# Maturing a Nanobody Against a Winged Helix-Turn-Helix Domain

The target is a winged helix-turn-helix domain-containing protein from Bacteroidales.

Target sequence: MVRLSINDKAYRIWQLLIDEKCMSVQGIAAHTYYEKEHVLLSLGWLIRENLVVLHDDDGVLLAELVTPISEKYY

Starting nanobody, numbered sequentially along the chain: QVQLQESGGGLVQAGGSLRLSCAASGNTISGWLVGWYRQAPGKEREFVAGISNEGTLYADSVKGRFTISRDNAKNTVYLQMNSLKPEDTAVYYCAAEDLRERPSYWGQGTQVTVSS

A model of the two together, with the target as the first chain:
Amino acid sequence: MVRLSINDKAYRIWQLLIDEKCMSVQGIAAHTYYEKEHVLLSLGWLIRENLVVLHDDDGVLLAELVTPISEKYY
Amino acid sequence: QVQLQESGGGLVQAGGSLRLSCAASGNTISGWLVGWYRQAPGKEREFVAGISNEGTLYADSVKGRFTISRDNAKNTVYLQMNSLKPEDTAVYYCAAEDLRERPSYWGQGTQVTVSS
């Protein structure tokens, strides 16, 4: 149950970050109504998949969408 | 505005393969987040795979066996299902989201049955 729920939550959070680009963990929890622990587990999954990076900005955890690198030198 | 139609389901032996299609009409879904979900009898609907311009995401239970892809010219998203197992038996649904508008459009579902 928990693992299936985390897969679903990770997909929803990915959707949110595709739109918002960068959000705090607290902001994600507030928007989705997911518990913070589940948000963090979902973000861990997304980080493993190279879809999200996590920044610690003065004690505030920020999740940022990873976008494909463009070939800007061609 | 957008209508989704799943196809490609059926009965298959364990270890076999099926390819599901999610054809969209009414508007292009190019650039949208499109996902596949499944629901077995008596269970909650669960995420299977998703595709966006940023990449793809797979549930742990299907990673390495299922591949999601998109053909924008045909306005269609596919789910290639290989090495099928009886536990993959479910109704499979596709869902598309216009991220700017955030509406969720769902197909009607296609039955996949994997016999041992």

Every structure and every outcome below was computed by a prediction model; no binding was measured.

## Trial 1: G50Y

The mutation G50Y, in the second binding loop (CDR2), was computed to be strongly unfavorable, so the best design so far remained the starting nanobody. Gly50 had only grazed the target's Tyr11 and Trp14. The model could not place Tyr50 reliably. A likely reason is size: a bulky ring replaced a residue with no side chain, close to two large aromatic residues.

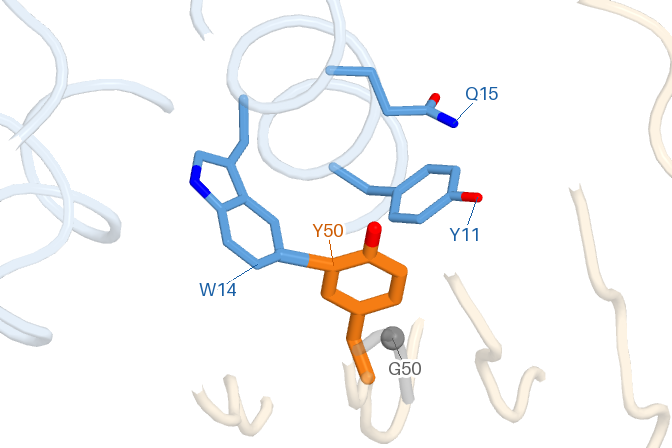
Close-up of G50Y, with the old side chain gray, the new one orange and the target's Tyr11, Trp14 and Gln15 blue. Each close-up shows one of several predicted models, with close polar atoms joined by dashes; the description keeps to bonds found in a majority of the models.

## Trial 2: L33I + E97D

This pair, L33I in CDR1 and E97D in CDR3, left predicted binding about unchanged, and neither mutation was carried forward. Leu33 had packed against the target's Tyr11, Trp14, Gln15 and Ile18; Ile33 kept all of these but Trp14. Asp97 kept Glu97's hydrogen bond to the target's Gln15. Elsewhere, the binder's Arg102 lost its salt bridge with the target's Asp19. Both swaps preserved chemical character, which probably explains the small effect.

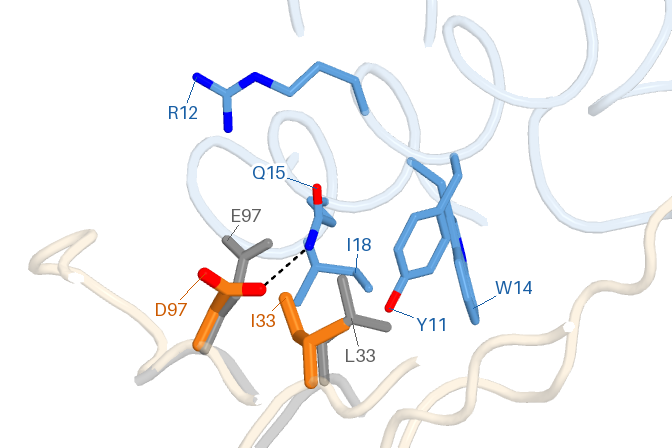
Close-up of L33I and E97D beside the target's Tyr11, Arg12, Trp14, Gln15 and Ile18.

## Trial 3: I51Y + L57Q

I51Y and L57Q, both in CDR2, together underperformed badly in silico, and the best design so far was kept. Ile51 had made only slight contact with the target's Trp14, whereas Leu57 had packed against Tyr11, Trp14, Trp45, Leu46, Glu49 and Leu51. Neither new side chain was placed with confidence. Polar glutamine probably suited that largely greasy pocket poorly, but the trial cannot separate the two mutations.

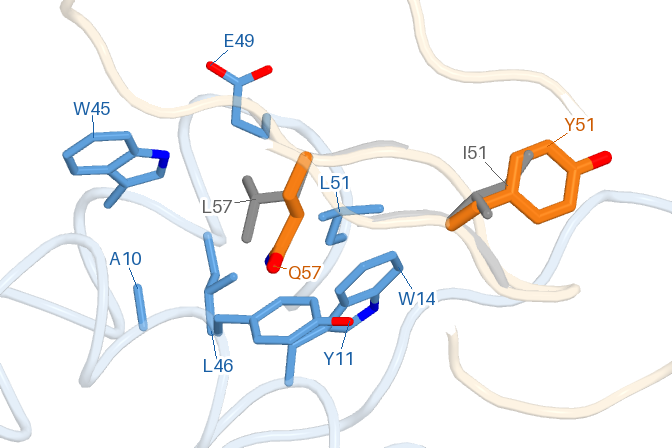
Close-up of L57Q and I51Y, laid onto the earlier design's pose, near the target's Tyr11, Trp14, Trp45, Leu46, Glu49 and Leu51.

## Trial 4: G50F + L57R

The combination of G50F and L57R was expected to be a far weaker binder, and the best design so far stood. The mutations put an aromatic ring at the glycine that skimmed Tyr11 and Trp14, and a charged chain where Leu57 had packed widely on the target. Neither position was modelled reliably. Charge in a mostly hydrophobic contact is a plausible cost, though the added bulk at position 50 may account for some or all of the loss.

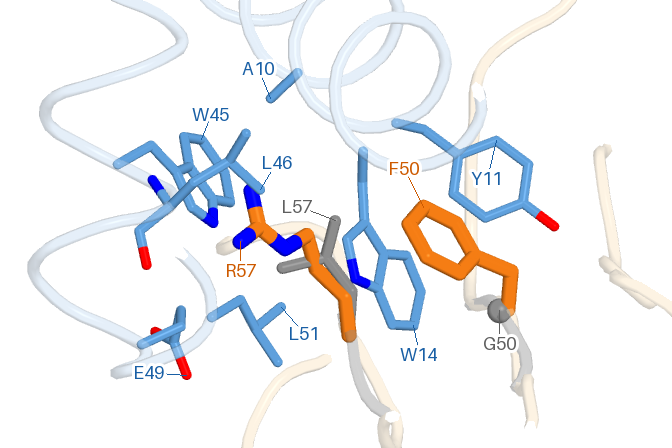
Close-up of L57R and G50F, laid onto the earlier design's pose, near the target's Tyr11, Trp14, Trp45, Leu46, Glu49 and Leu51.

## Trial 5: S52G

S52G, a single mutation in CDR2, sharply reduced predicted binding and was not carried forward. Ser52 had packed against the target's Trp14, and the model found no dependable placement for Gly52. Glycine has no side chain to offer Trp14, so the loss of that small polar group is the likeliest explanation.

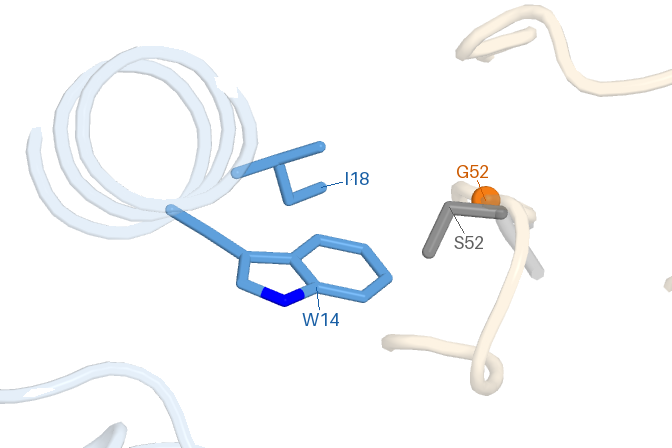
Close-up of S52G, laid onto the earlier design's pose, with the target's Trp14 and Ile18.

## Trial 6: I51M + G55S

I51M and G55S, two more CDR2 mutations, were together computed to be highly unfavorable, leaving the best design so far in place. The contacts do not clearly explain why. Met51 touched the target's Trp14 as lightly as Ile51 had, while Ser55 packed on Trp14 where Gly55 had only brushed it. The binder's Asp60 even gained a hydrogen bond to the target's Trp45. Against that, Gly35 lost its backbone hydrogen bond to Tyr11, and Glu54 lost its packing on Leu65.

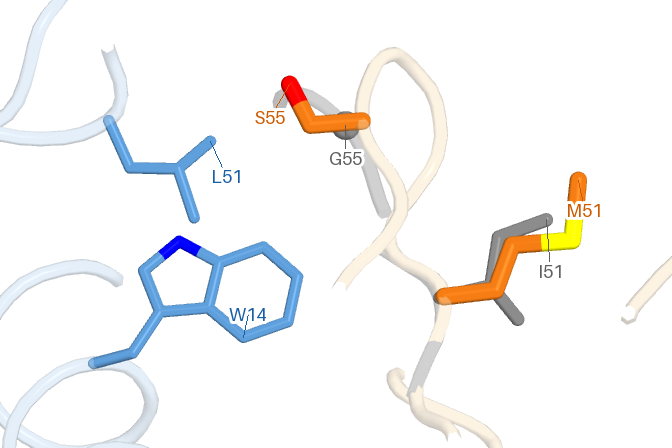
Close-up of G55S and I51M beside the target's Trp14 and Leu51.

## Trial 7: G50F

G50F, tested alone, was predicted to be a much weaker binder, and the best design so far did not change. As with tyrosine here, the model could not settle the phenylalanine's position near the target's Tyr11 and Trp14. Since Phe lacks tyrosine's hydroxyl, bulk is the more likely problem than polarity.

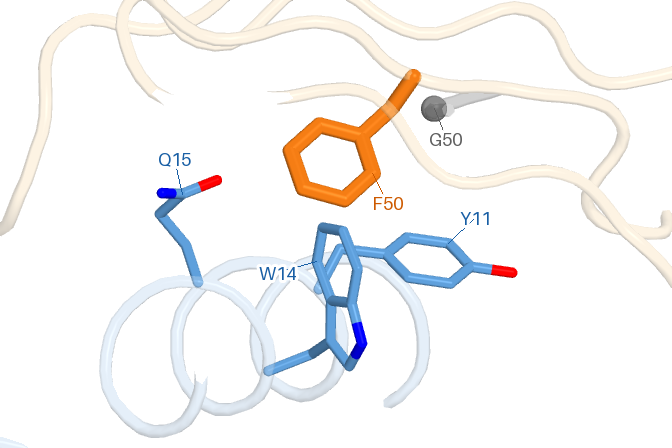
Close-up of G50F with the target's Tyr11, Trp14 and Gln15.

## Trial 8: S52I + N53K

The neighboring CDR2 mutations S52I and N53K underperformed by a wide margin in silico, and neither was kept. Ser52 had packed on the target's Trp14, and Asn53 had lightly touched Pro68. Neither replacement gained a trustworthy placement. Isoleucine, like glycine at the same position, lacks serine's small polar group, which may matter; the contribution of Lys53 remains unknown.

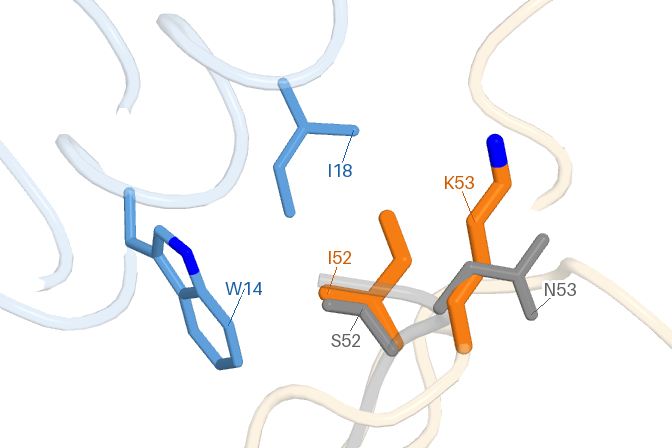
Close-up of S52I and N53K, laid onto the earlier design's pose, with the target's Trp14 and Ile18.

## Trial 9: G50V + E97S

Together, G50V in CDR2 and E97S in CDR3 were expected to bind far more weakly, so the best design so far was retained. Val50 replaced the glycine that grazed Tyr11 and Trp14, and Ser97 replaced the glutamate that hydrogen-bonded to the target's Gln15. Both were left without a confident placement. Valine's added bulk is a reasonable suspect, but serine's shorter, uncharged side chain could also have contributed.

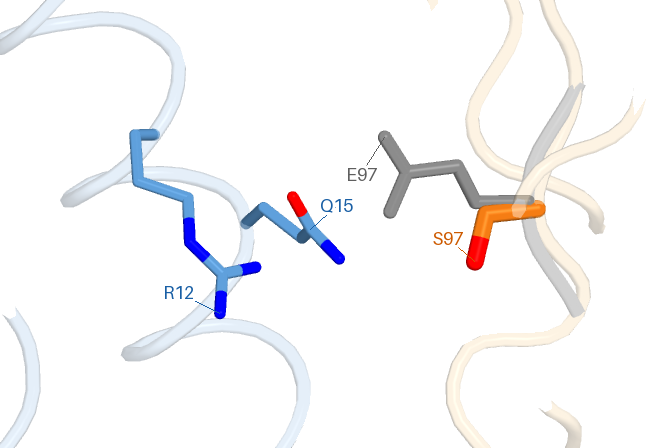
Close-up of E97S, laid onto the earlier design's pose, with the target's Arg12 and Gln15.

## Trial 10: L33P + G50V

L33P in CDR1, joined to G50V in CDR2, greatly reduced predicted binding, and the best design so far carried on unaltered. Leu33 had covered the target's Tyr11, Trp14, Gln15 and Ile18; neither Pro33 nor Val50 was reliably positioned. Proline's rigid ring may disturb the loop, but Val50 was present too, so the damage cannot be assigned.

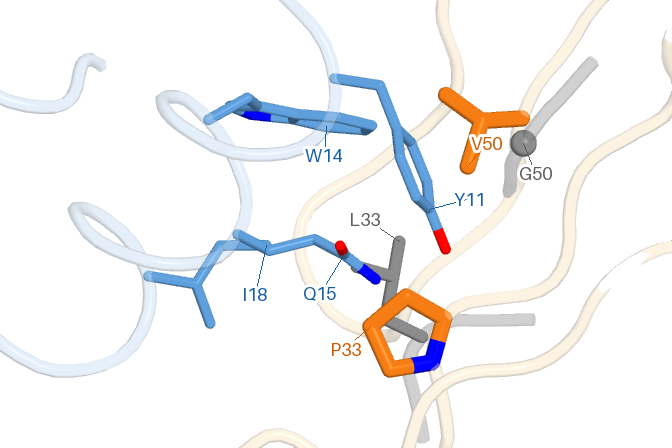
Close-up of L33P and G50V near the target's Tyr11, Trp14, Gln15 and Ile18.

## Trial 11: N53W + R102Y

N53W in CDR2 and R102Y in CDR3 were jointly computed to be strongly unfavorable, and the best design so far was unchanged. Asn53 had only skimmed the target's Pro68. Arg102 had packed on and formed a salt bridge with Asp19, despite lying near the like-charged Arg12. Neither new aromatic residue was modelled confidently. Tyrosine cannot replace arginine's positive charge, a probable but unisolated part of the loss.

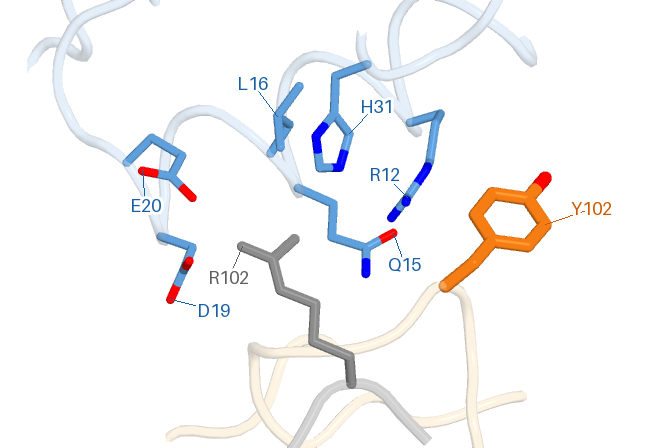
Close-up of R102Y, laid onto the earlier design's pose, with the target's Arg12, Gln15, Asp19 and Glu20.

## Trial 12: V34A + Y58R

The pair V34A in CDR1 and Y58R in CDR2 was predicted to bind much more weakly, so neither mutation advanced. Val34 had used its backbone to hydrogen-bond to the target's Tyr11, and Tyr58 had slightly touched Trp45. Neither replacement was placed securely. Alanine still has the same backbone groups, so the lost bond is not simply a missing side chain, and the contacts leave the cause open.

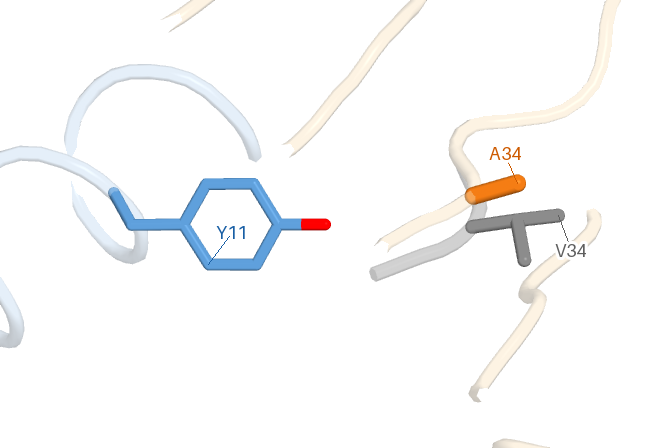
Close-up of V34A beside the target's Tyr11.

## Trial 13: G55Q

G55Q, a lone CDR2 mutation, outperformed the best design so far in silico and became the new best. Gly55 had barely met the target's Trp14; Gln55 packed on Trp14, Leu51 and Pro68. The longer side chain probably gained by covering more of the target's surface. This came despite the loss of packing by Glu54 on Leu65 and by Asp60 on Trp45.

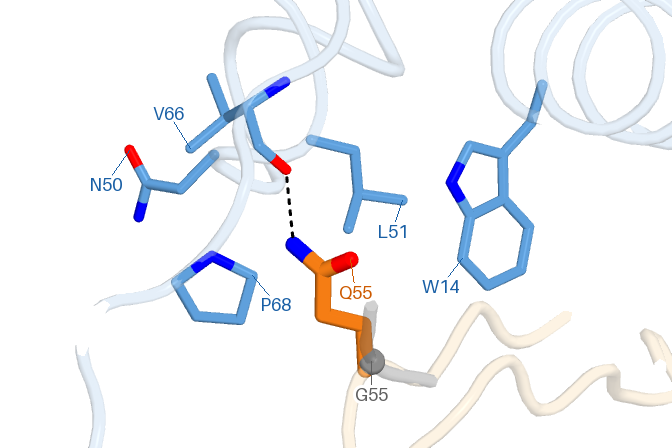
Close-up of G55Q with the target's Trp14, Asn50, Leu51, Val66 and Pro68.

## Trial 14: E54G + L99H

With G55Q in place, E54G in CDR2 and L99H in CDR3 improved predicted binding, and both were carried forward. By this point Glu54 had no steady target contact, and Gly54 made none either. Leu99 had packed on the target's Ile18, while His99 only lightly touched Asp19. A polar histidine may suit acidic Asp19 better than leucine, but the sparse contacts do not fully explain the gain or divide it between the mutations.

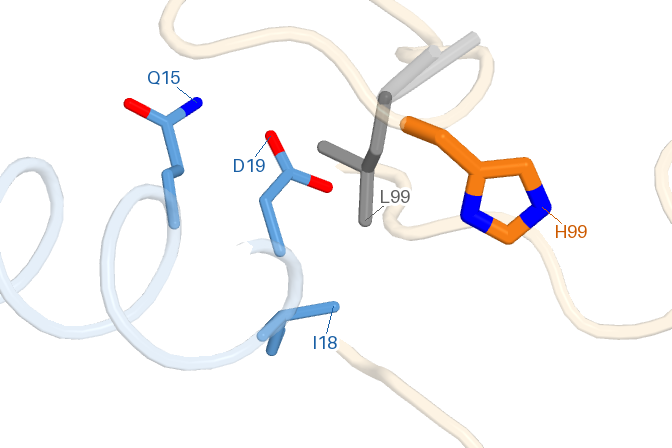
Close-up of L99H with the target's Gln15, Ile18 and Asp19.

## Trial 15: Y58H + P103R

Y58H in CDR2 and P103R in CDR3 were together expected to make a stronger binder, and the pair joined the best design so far. Their direct contacts hardly changed: His58 touched the target's Trp45 as faintly as Tyr58 had, and position 103 had no steady contact before or after. Elsewhere, Glu97 gained packing on Gln15 and Arg102 gained a salt bridge with Glu20, while Leu57 lost its packing on Leu46. Why these mutations helped is therefore unclear.

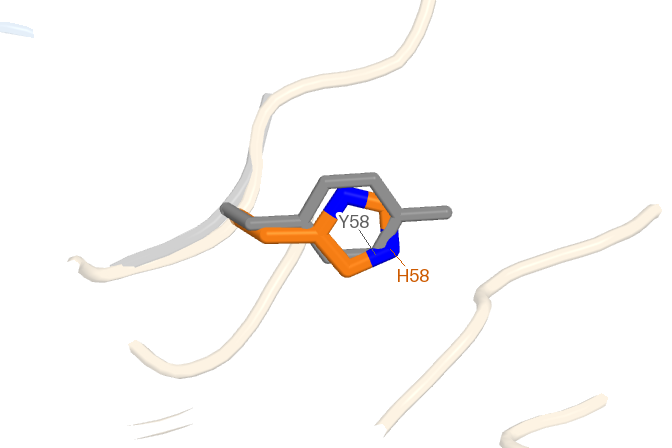
Close-up of Y58H, where no target residue is close enough to be drawn.

## Trial 16: S30L + L33S

S30L and L33S, both in CDR1, left predicted binding about level with the best design so far, and were not adopted. Leu30 lost Ser30's faint touch on the target's Tyr74. Ser33 exchanged Leu33's broad packing for a hydrogen bond to Gln15. Glu97 swapped its hydrogen bond to Gln15 for a salt bridge with Arg12, His99 gained a hydrogen bond to Gln15, and Gly35 lost its backbone bond to Tyr11. These gains and losses may have roughly balanced.

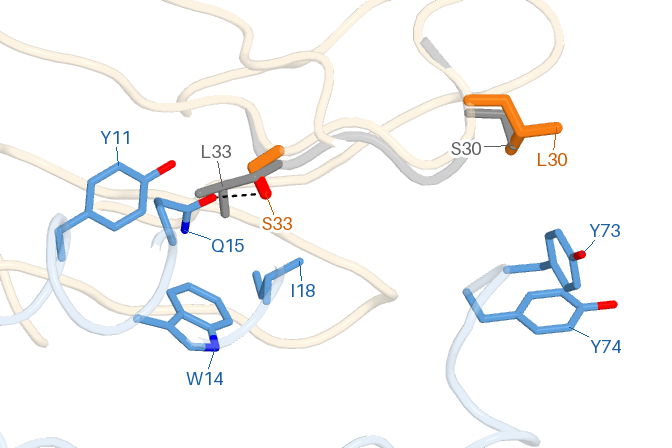
Close-up of L33S and S30L near the target's Tyr11, Trp14, Gln15, Ile18, Tyr73 and Tyr74.

## The final design

The overall best was the design from trial 15, carrying E54G + G55Q + Y58H + L99H + P103R. It was predicted to be a far stronger binder than the starting nanobody.

Final nanobody: QVQLQESGGGLVQAGGSLRLSCAASGNTISGWLVGWYRQAPGKEREFVAGISNGQTLHADSVKGRFTISRDNAKNTVYLQMNSLKPEDTAVYYCAAEDHRERRSYWGQGTQVTVSS

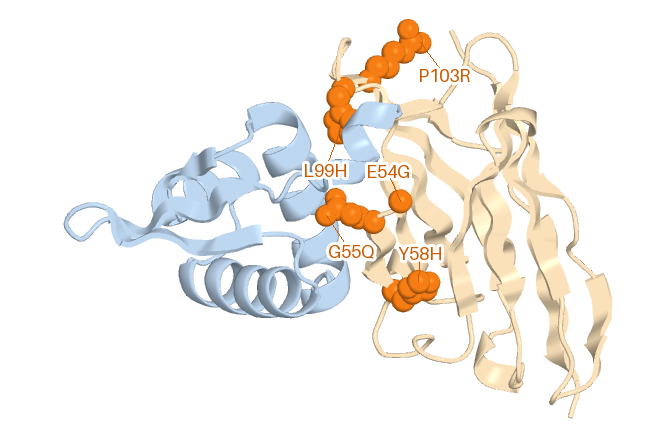
The whole final complex, with the target pale blue, the binder pale orange and the side chains that differ from the start shown as orange spheres.

## What this target wants from a binder

The predictions favor a greasy center over the target's Tyr11 and Trp14. Leu57 packs there and also reaches Trp45, Glu49 and Leu51; polar or charged replacements fared badly, though always with a second mutation. Leu33 fills a similar role but seems more adaptable: isoleucine and serine, each tested in a pair, held level, while proline appeared only in a poor pair.

Close to those aromatics, small residues matter. Position 50 favors glycine: tyrosine and phenylalanine each failed alone in the model, and valine appeared only in poor pairs. Position 52 favors serine, since glycine alone was much worse and isoleucine did poorly in company. Position 55 instead rewards length and polarity: in the final model, Gln55 packs on Trp14, Leu51 and Pro68 and hydrogen-bonds to the backbone of Val66.

At the edge, charge and polarity should complement the target. Arg102 faces acidic Asp19 and Glu20, His99 hydrogen-bonds to Asp19, and Glu97 hydrogen-bonds to Gln15. Keeping a positive charge at 102 and an acidic side chain at 97 is sensible, though their losses were tested only in pairs. The benefits of E54G, L99H, Y58H and P103R also remain shared within their pairs.

Above all, the predictions advise against bulk at position 50, against losing serine at 52, and against placing polar or charged groups at 57.